# Side-chain replacements in a nanobody designed against chlorite dismutase

## The starting interface

The starting design was a 126-residue nanobody (VHH) positioned against chlorite dismutase from Hyphomicrobiales. All structures and effects on binding described here were predicted, and none was measured. Residues are numbered sequentially along each chain, without an antibody numbering scheme.

Target sequence: MPSHDNDNVTPVIFRACTFKEPEGRAAEITAVFPAELGAYDANTMSCYAHLGQHGICDVGWYIRTRPATPEEYADLKRELEAAPFGYRFKVYDRMQPWMRTARLAQERSLRGRGA

Starting nanobody sequence: QVQLVESGGGLVQAGGSLRLSCAVSGRTDSILAVGWFRQAPGKEREFVATIIWFIGKPLYADSVKGRFTISRDTAKNMVFLQMNSLKIEDTALYYCAVNTSPSYIQVGVAEDYNYWGQGTQVTVSS

This is the structural model for those sequences.
């Protein structure tokens, strides 16, 4: 597959979640895809955890996490950039307004198909 | 309350195909994901495949990628698992499961699914 310059970069925010783990454990690192609708409304986003777990998260979960440091997310980023995933990332440190707008547009498109 | 009924299991020779169905009924307006898990005798329950309901995104365990296909019919609240190139190792009781209300789910984790069917047996013979 041909690689895509800047026009095909995937926005990603790497988050660390400690509230599902015993206190003192290393944080679970999750790649959040903030411009990608996760489920049936725009408060949801798709995500991927380092242990190979695809998922859905919502904004309520997101705000309870913290940003992951580059050292913390390096392995997950490499995994997702390698085959078979092949992502080319633009890494953000926080949510941008246009990301929610993109999820809203996706939600409207899917609901219009069912109307 | 959500109710799940699996069907389509049976006996099939290795290399053959089966199509499993899961009918989802009750309060279905909050479905986030519908997945398939399986359990062979003496083994732990194992993730097979799931579909993220509203967007239709399928996700698979590595052991079934390329052989199994999950799909859904939103009008009928049905989920299907097409199983091709079946192997003896695929012999198991296959369960349909639904997740309806999380702020975060890991689609391969059985504990994240809150409604389960009774299962349908798939037996693959040589």
């Amino acid at each position: 597959m041909p690689s895509h310059d800047n026009d095909n970069v995937t926005p990603v925010i790497f988050r660390a979640c400690t509230f599902k783990e015993p206190e003192g454990r290393a944080a679970e690192i999750t790649a959040v895809f903030p411009a990608e609708l996760g489920a049936y409304d725009a408060n949801t986003m798709s995500c991927y955890a380092h242990l190979g777990q695809h998922g859905i998260c919502d904004v309520g979960w997101y705000i309870r996490t913290r940003p992951a440091t580059p050292e913390e997310y390096a392995d997950l980023k490499r995994e997702l950039e390698a085959a078979p995933f092949g992502y080319r990332f633009k890494v953000y440190d926080r949510m941008q307004p246009w990301m929610r707008t993109a999820r809203l547009a996706q939600e409207r498109s899917l609901r219009g198909r069912g109307a | 309350q959500v109710q799940l009924v699996e069907s389509g299991g049976g006996l099939v020779q290795a290399g053959g195909s089966l199509r499993l169905s899961c009918a989802v009924s009750g309060r279905t307006d909050s479905i986030l994901a519908v997945g398939w898990f399986r359990q062979a005798p003496g083994k732990e329950r194992e993730f097979v495949a799931t579909i993220i309901w509203f967007i239709g995104k399928p996700l698979y365990a590595d052991s079934v990628k390329g052989r199994f296909t999950i799909s859904r019919d939103t009008a009928k609240n049905m989920v299907f698992l097409q199983m091709n190139s079946l192997k003896i190792e695929d012999t198991a009781l296959y369960y349909c499961a639904v997740n309806t209300s999380p702020s975060y789910i890991q689609v391969g984790v059985a504990e994240d699914y809150n409604y389960w069917g009774q299962g349908t047996q798939v037996t693959v013979s040589s």

CDR3 ran alongside a target strand, with binder S103, I105 and V107 forming backbone hydrogen bonds to target D58, I56 and H54, respectively. Between them, binder Y104 lay against target C47, C57 and W61, while binder Q106 touched target Q53 and hydrogen-bonded to target E28. In CDR2, I52 and L59 met the same strand at target I56 and H54.

A second patch comprised target loop residues L37, A39 and Y40 and helix residues L110 and R111. Binder F54 spanned this patch, with I55 (CDR2) and L32 (CDR1) covering parts of it. Each trial was built on, and compared with, the incumbent, meaning the best design up to that point.

## CDR3 positions 104 and 106 and the CDR2 tip

In trial 1, Y104F in CDR3 was predicted to be neutral. Phenylalanine met target C47, C57 and W61 just as tyrosine had, suggesting that the ring mattered more than its hydroxyl. The starting design remained the incumbent.

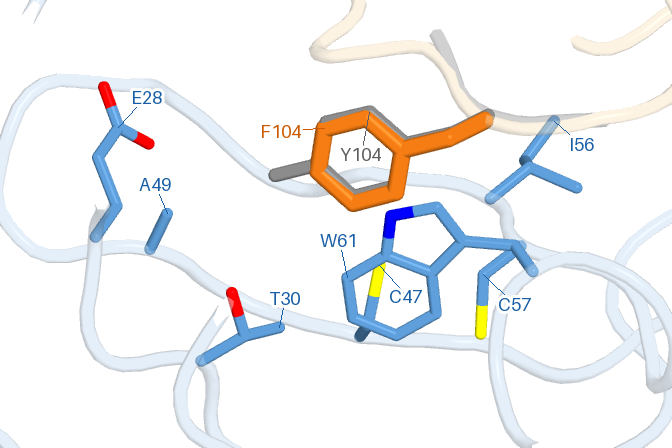
Y104F near target C47, C57 and W61, with the old side chain in gray, the new one in orange and target residues in blue. Only one of the repeated predictions is pictured each time, with dashes for its possible hydrogen bonds; the text follows the consensus of the predictions, so the two can differ.

Trial 2 introduced Q106L in CDR3, and the modelled interface improved. Leucine gave up the hydrogen bond to target E28 but kept the contact with Q53 and reached A49, while binder Y104 gained a contact with target T30. An exposed hydrogen bond competes with water, so covering nonpolar surface may have been worth more here. Q106L was carried forward.

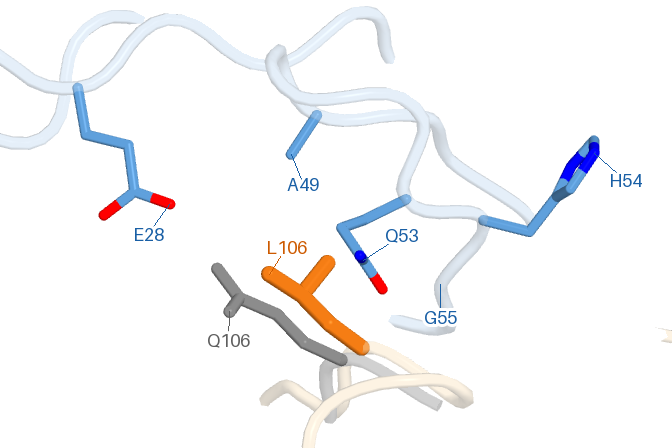
Q106L with target E28, A49 and Q53.

With I55V+L106Y in trial 3, predicted binding was greatly reduced. Binder I55 had touched target L110, and binder L106 had touched A49 and Q53, but the variant could not be placed reliably on the target, so its contacts offered no explanation. Valine shortened the CDR2 side chain while tyrosine enlarged the CDR3 one, and either could have been responsible. Neither was kept.

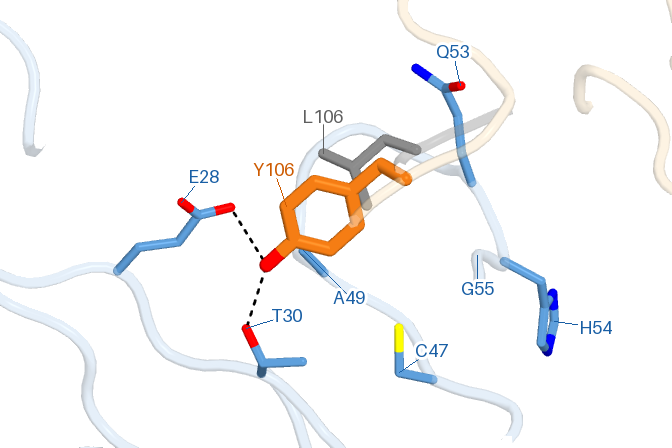
L106Y among target E28, A49, Q53 and G55.

Trial 4 combined F54R+Y104F, and predicted affinity decreased sharply. Where F54 had covered target A39, Y40, L110 and R111, arginine reached only Y40. F104 lacked the hydrogen bond and side-chain contact that Y104 made with target T30 in the incumbent. Binder L106 also lost target Q53, although binder K57 gained a salt bridge with target E36. Contacts had thinned in both patches, so the loss could not be assigned to one replacement. The pair was discarded.

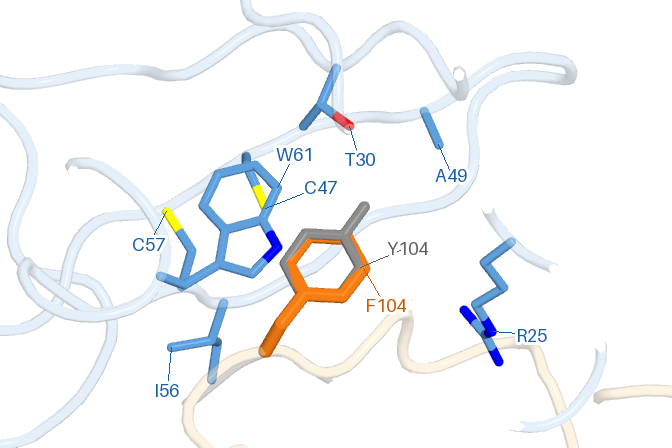
Y104F with target T30, C47, C57 and W61.

## The ends of the paired strand and the neighbouring loop

P102V, tested in trial 5, was predicted to be beneficial. This CDR3 proline had rested against target Y40, whereas valine only grazed D58, and binder Y104 lost its contact with target C57. These changes did not explain the gain. Valine favours extended backbone conformations and may have suited the approach to the strand pairing better than proline. P102V was retained.

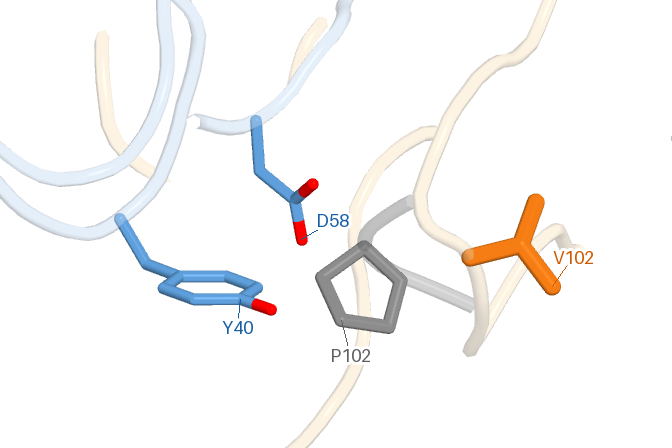
P102V with target Y40 and D58.

In trial 6, I55L+V107L increased predicted affinity. In CDR2, L55 kept target L37 but no longer reached L110. In CDR3, L107 preserved the backbone hydrogen bond and side-chain contact with target H54 and extended over G55 and I56. Wider coverage of the strand by the longer side chain was a plausible cause, although neither replacement was tested alone. Both entered the incumbent.

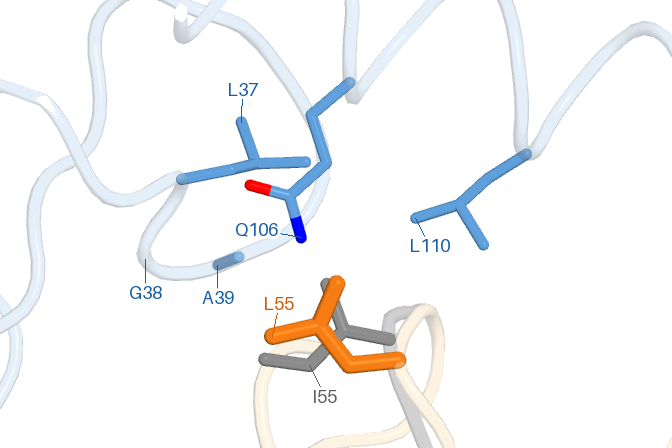
I55L with target L37, A39 and L110.

The L32I+S103Y pair of trial 7 improved the modelled interface. In CDR1, I32 touched target A39 as well as Y40, where the incumbent's leucine had touched only Y40. Y103 kept the hydrogen bonds that serine had made with the target's D58 backbone and R64, and laid its ring against helix residues G60 and W61, while binder Y104 lost target C47. Glycine leaves room on a helix surface for a flat ring, so tyrosine may have added buried area without sacrificing polar contacts. The two replacements were carried forward together, their separate contributions unresolved.

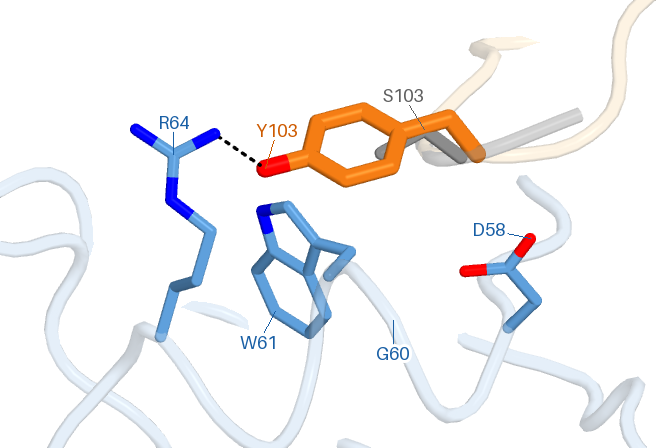
S103Y with target D58, G60, W61 and R64.

## The CDR1 edge and CDR2 position 55

Predicted binding was essentially unchanged by S30M in trial 8. The CDR1 serine had only brushed target Y40, and methionine made no persistent contact. The position was probably too peripheral for a longer hydrophobic side chain to help, and serine stayed.

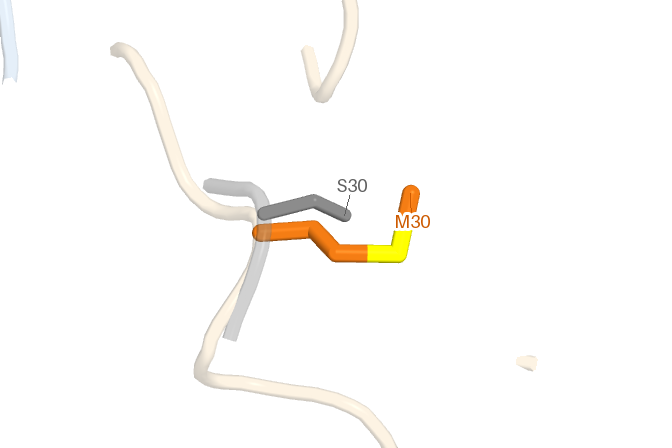
S30M, with no target residue close enough to be drawn.

Trial 9 paired S30L+L55Y and was predicted to be deleterious. L30, like methionine before it, found no stable partner. Y55 exchanged leucine's nonpolar contact with target L37 for a hydrogen bond to that residue's backbone and a contact with L110. Since position 30 appeared peripheral, the tyrosine was the likelier cause, though it was not isolated. The incumbent stood.

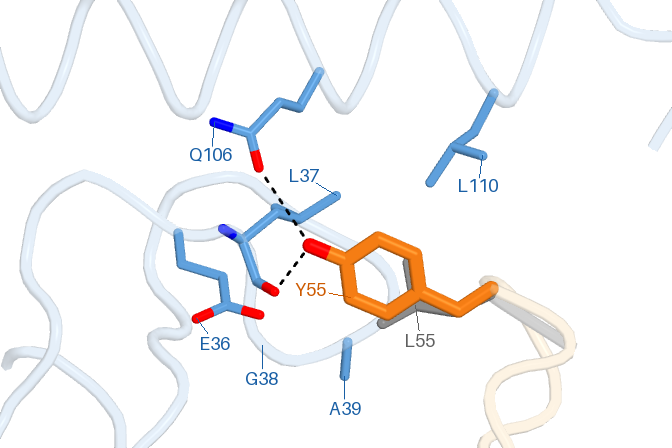
L55Y with target L37, G38 and L110.

## Side chains along the paired strand

With I105Y+G108S in trial 10, the modelled interface deteriorated markedly. Y105 kept the backbone hydrogen bond with target I56 but lost isoleucine's side-chain contact with it. S108 skimmed target Q53 and H54, little more than glycine had done at H54. The loss may have reflected the broken isoleucine pairing, or a CDR3 backbone that needed glycine's flexibility. Neither replacement was adopted.

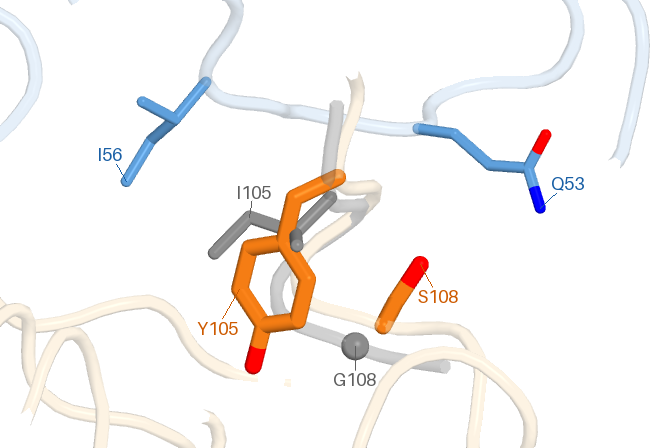
I105Y+G108S with target Q53 and I56.

Trial 11 revisited Y104F in the current incumbent, and it was again predicted to be neutral. Phenylalanine lost the hydrogen bond and contact with target T30, kept W61 and picked up R25 and C47. Target R25 also touched binder L106 and formed a salt bridge with binder D112. The hydroxyl again seemed dispensable, with the new contacts perhaps offsetting its loss. Y104 remained.

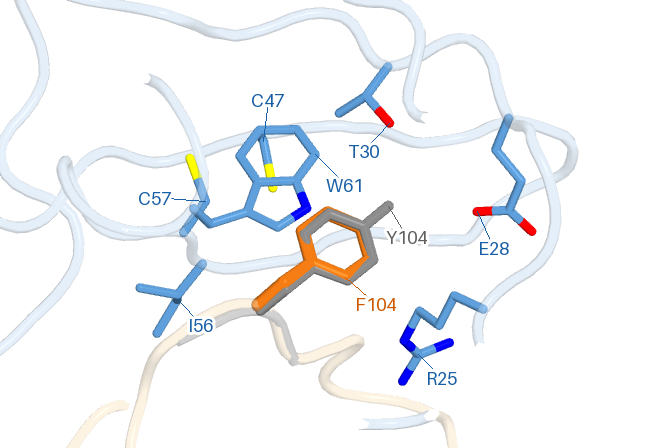
Y104F with target R25, T30, C47 and W61.

In trial 12, L59Y+L107A reduced predicted binding. Y59 in CDR2 touched target H54 as leucine had. A107 retained the backbone hydrogen bond with H54 but withdrew its side chain from H54, G55 and I56. Binder I32 also lost target A39, and binder F54 lost target L37. Together with trial 6, this suggested that position 107 benefited from hydrophobic bulk, although an effect of Y59 could not be excluded. The incumbent was kept.

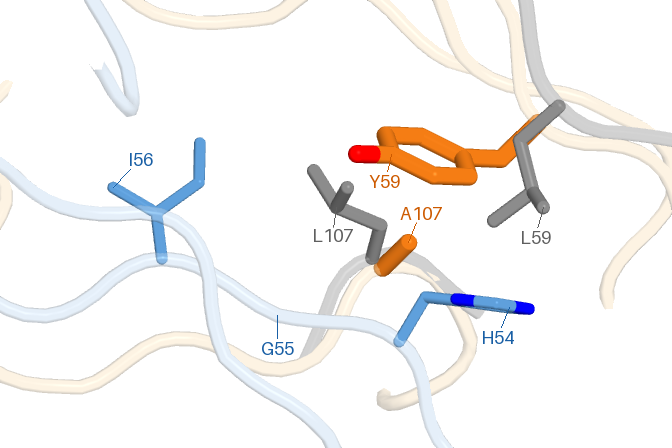
L107A+L59Y with target H54, G55 and I56.

Trial 13 tested I32L+L106F, and predicted affinity fell steeply. L32, the starting residue, kept target A39 and Y40 and added I56. F106 extended beyond Q53 to target R25, A49 and G55, and R25 gained a backbone hydrogen bond with binder Y104 and a salt bridge with binder D112. However, binder L107 lost its side-chain contacts with target H54 and G55. The ring may have displaced its neighbour from the strand, which would fit the outcome with Y106 in trial 3, although both trials included a second replacement. The pair was rejected.

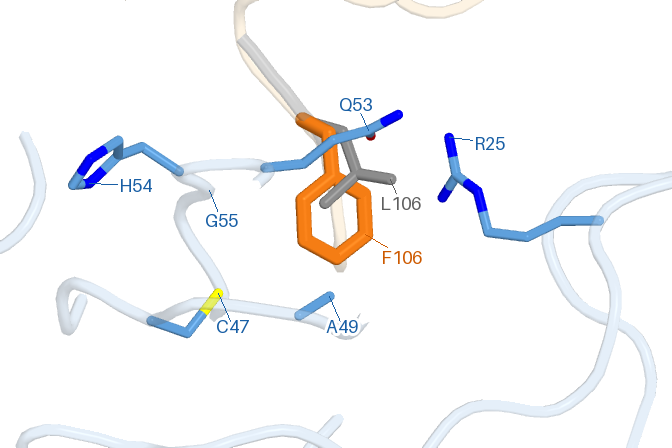
L106F with target R25, A49, Q53 and G55.

## Contacts with the target helices

V102Y+Y103F, in trial 14, was predicted to be strongly deleterious. In the incumbent, V102 had come to lie against target T44, I56 and D58. Tyrosine lost I56 but reached Y40 and hydrogen-bonded to D41. F103 kept the backbone bond to target D58 and the contacts with G60 and W61, and touched F19 and R64, but could not hydrogen-bond to R64. Binder F54 lost target L37, while target R25 engaged binder Y104 and D112. Crowding at position 102 or the missing hydroxyl at 103 may have outweighed these additions. Neither replacement was kept.

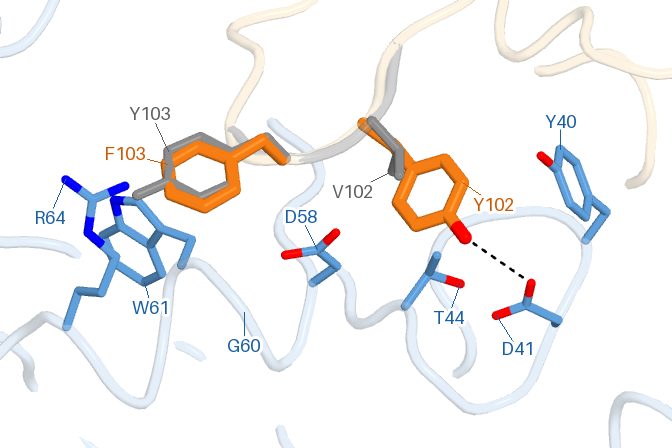
V102Y+Y103F with target Y40, D41, T44, D58 and R64.

In trial 15, F54R alone left predicted binding about the same. Arginine kept target Y40 but relinquished L37, A39, L110 and R111, while binder L55 gained target L110. The contacts did not explain why so large a loss was tolerated. Both replacements of trial 4 had now been neutral singly, so that earlier decline may have depended on their combination or on the earlier incumbent. F54 was retained.

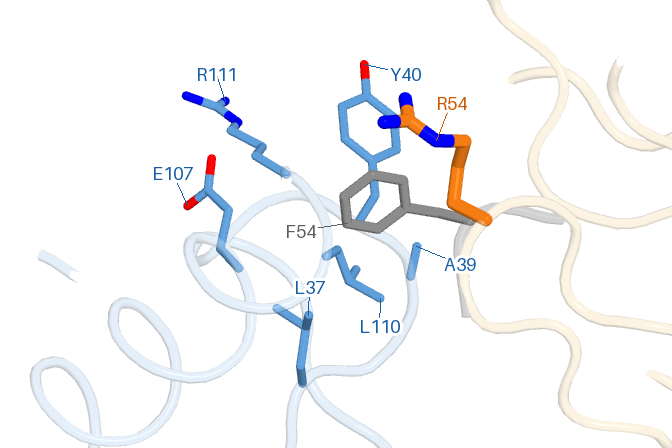
F54R with target L37, A39, Y40, L110 and R111.

## The resulting interface

The best design was the incumbent established in trial 7, carrying L32I+I55L+P102V+S103Y+Q106L+V107L. Its interface was modelled with confidence, and its predicted binding was greatly improved over the start.

Final nanobody sequence: QVQLVESGGGLVQAGGSLRLSCAVSGRTDSIIAVGWFRQAPGKEREFVATIIWFLGKPLYADSVKGRFTISRDTAKNMVFLQMNSLKIEDTALYYCAVNTSVYYILLGVAEDYNYWGQGTQVTVSS

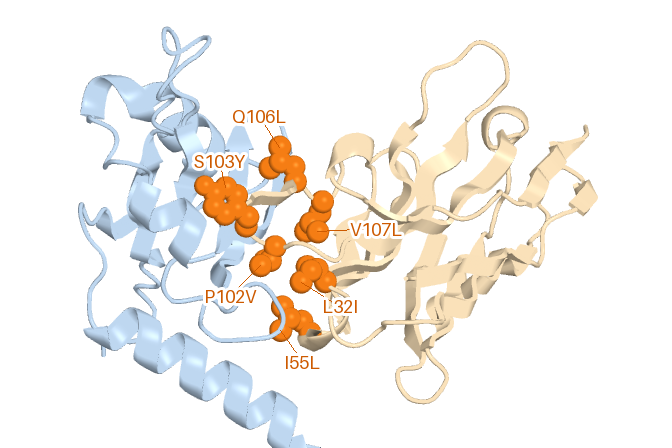
The whole final complex, with the target in pale blue, the binder in pale orange and side chains that differ from the start as orange spheres.

The predictions favoured a CDR3 paired through the backbone of positions 103, 105 and 107 with target D58, I56 and H54. Around this pairing they favoured aliphatic side chains: valine at 102, isoleucine at 105 against target I56, and leucine at 106 and 107 over target Q53 to I56. Rings suited the region near target W61, with tyrosine at 103 also bonding to R64, and either tyrosine or phenylalanine serving at 104.

Outside CDR3, the preferred design placed I32, F54 and L55 over target L37, A39 and Y40, set I52 and L59 against the strand, and paired K57 with target E36. Position 54 tolerated arginine in that design, and methionine at position 30 brought no benefit. The predictions argued against aromatic residues at 55, 102, 105 and 106, alanine at 107 and removal of the hydroxyl at 103, though each was tested only alongside another replacement. Additional contacts did not reliably improve predicted binding, particularly when existing ones along the target strand were lost.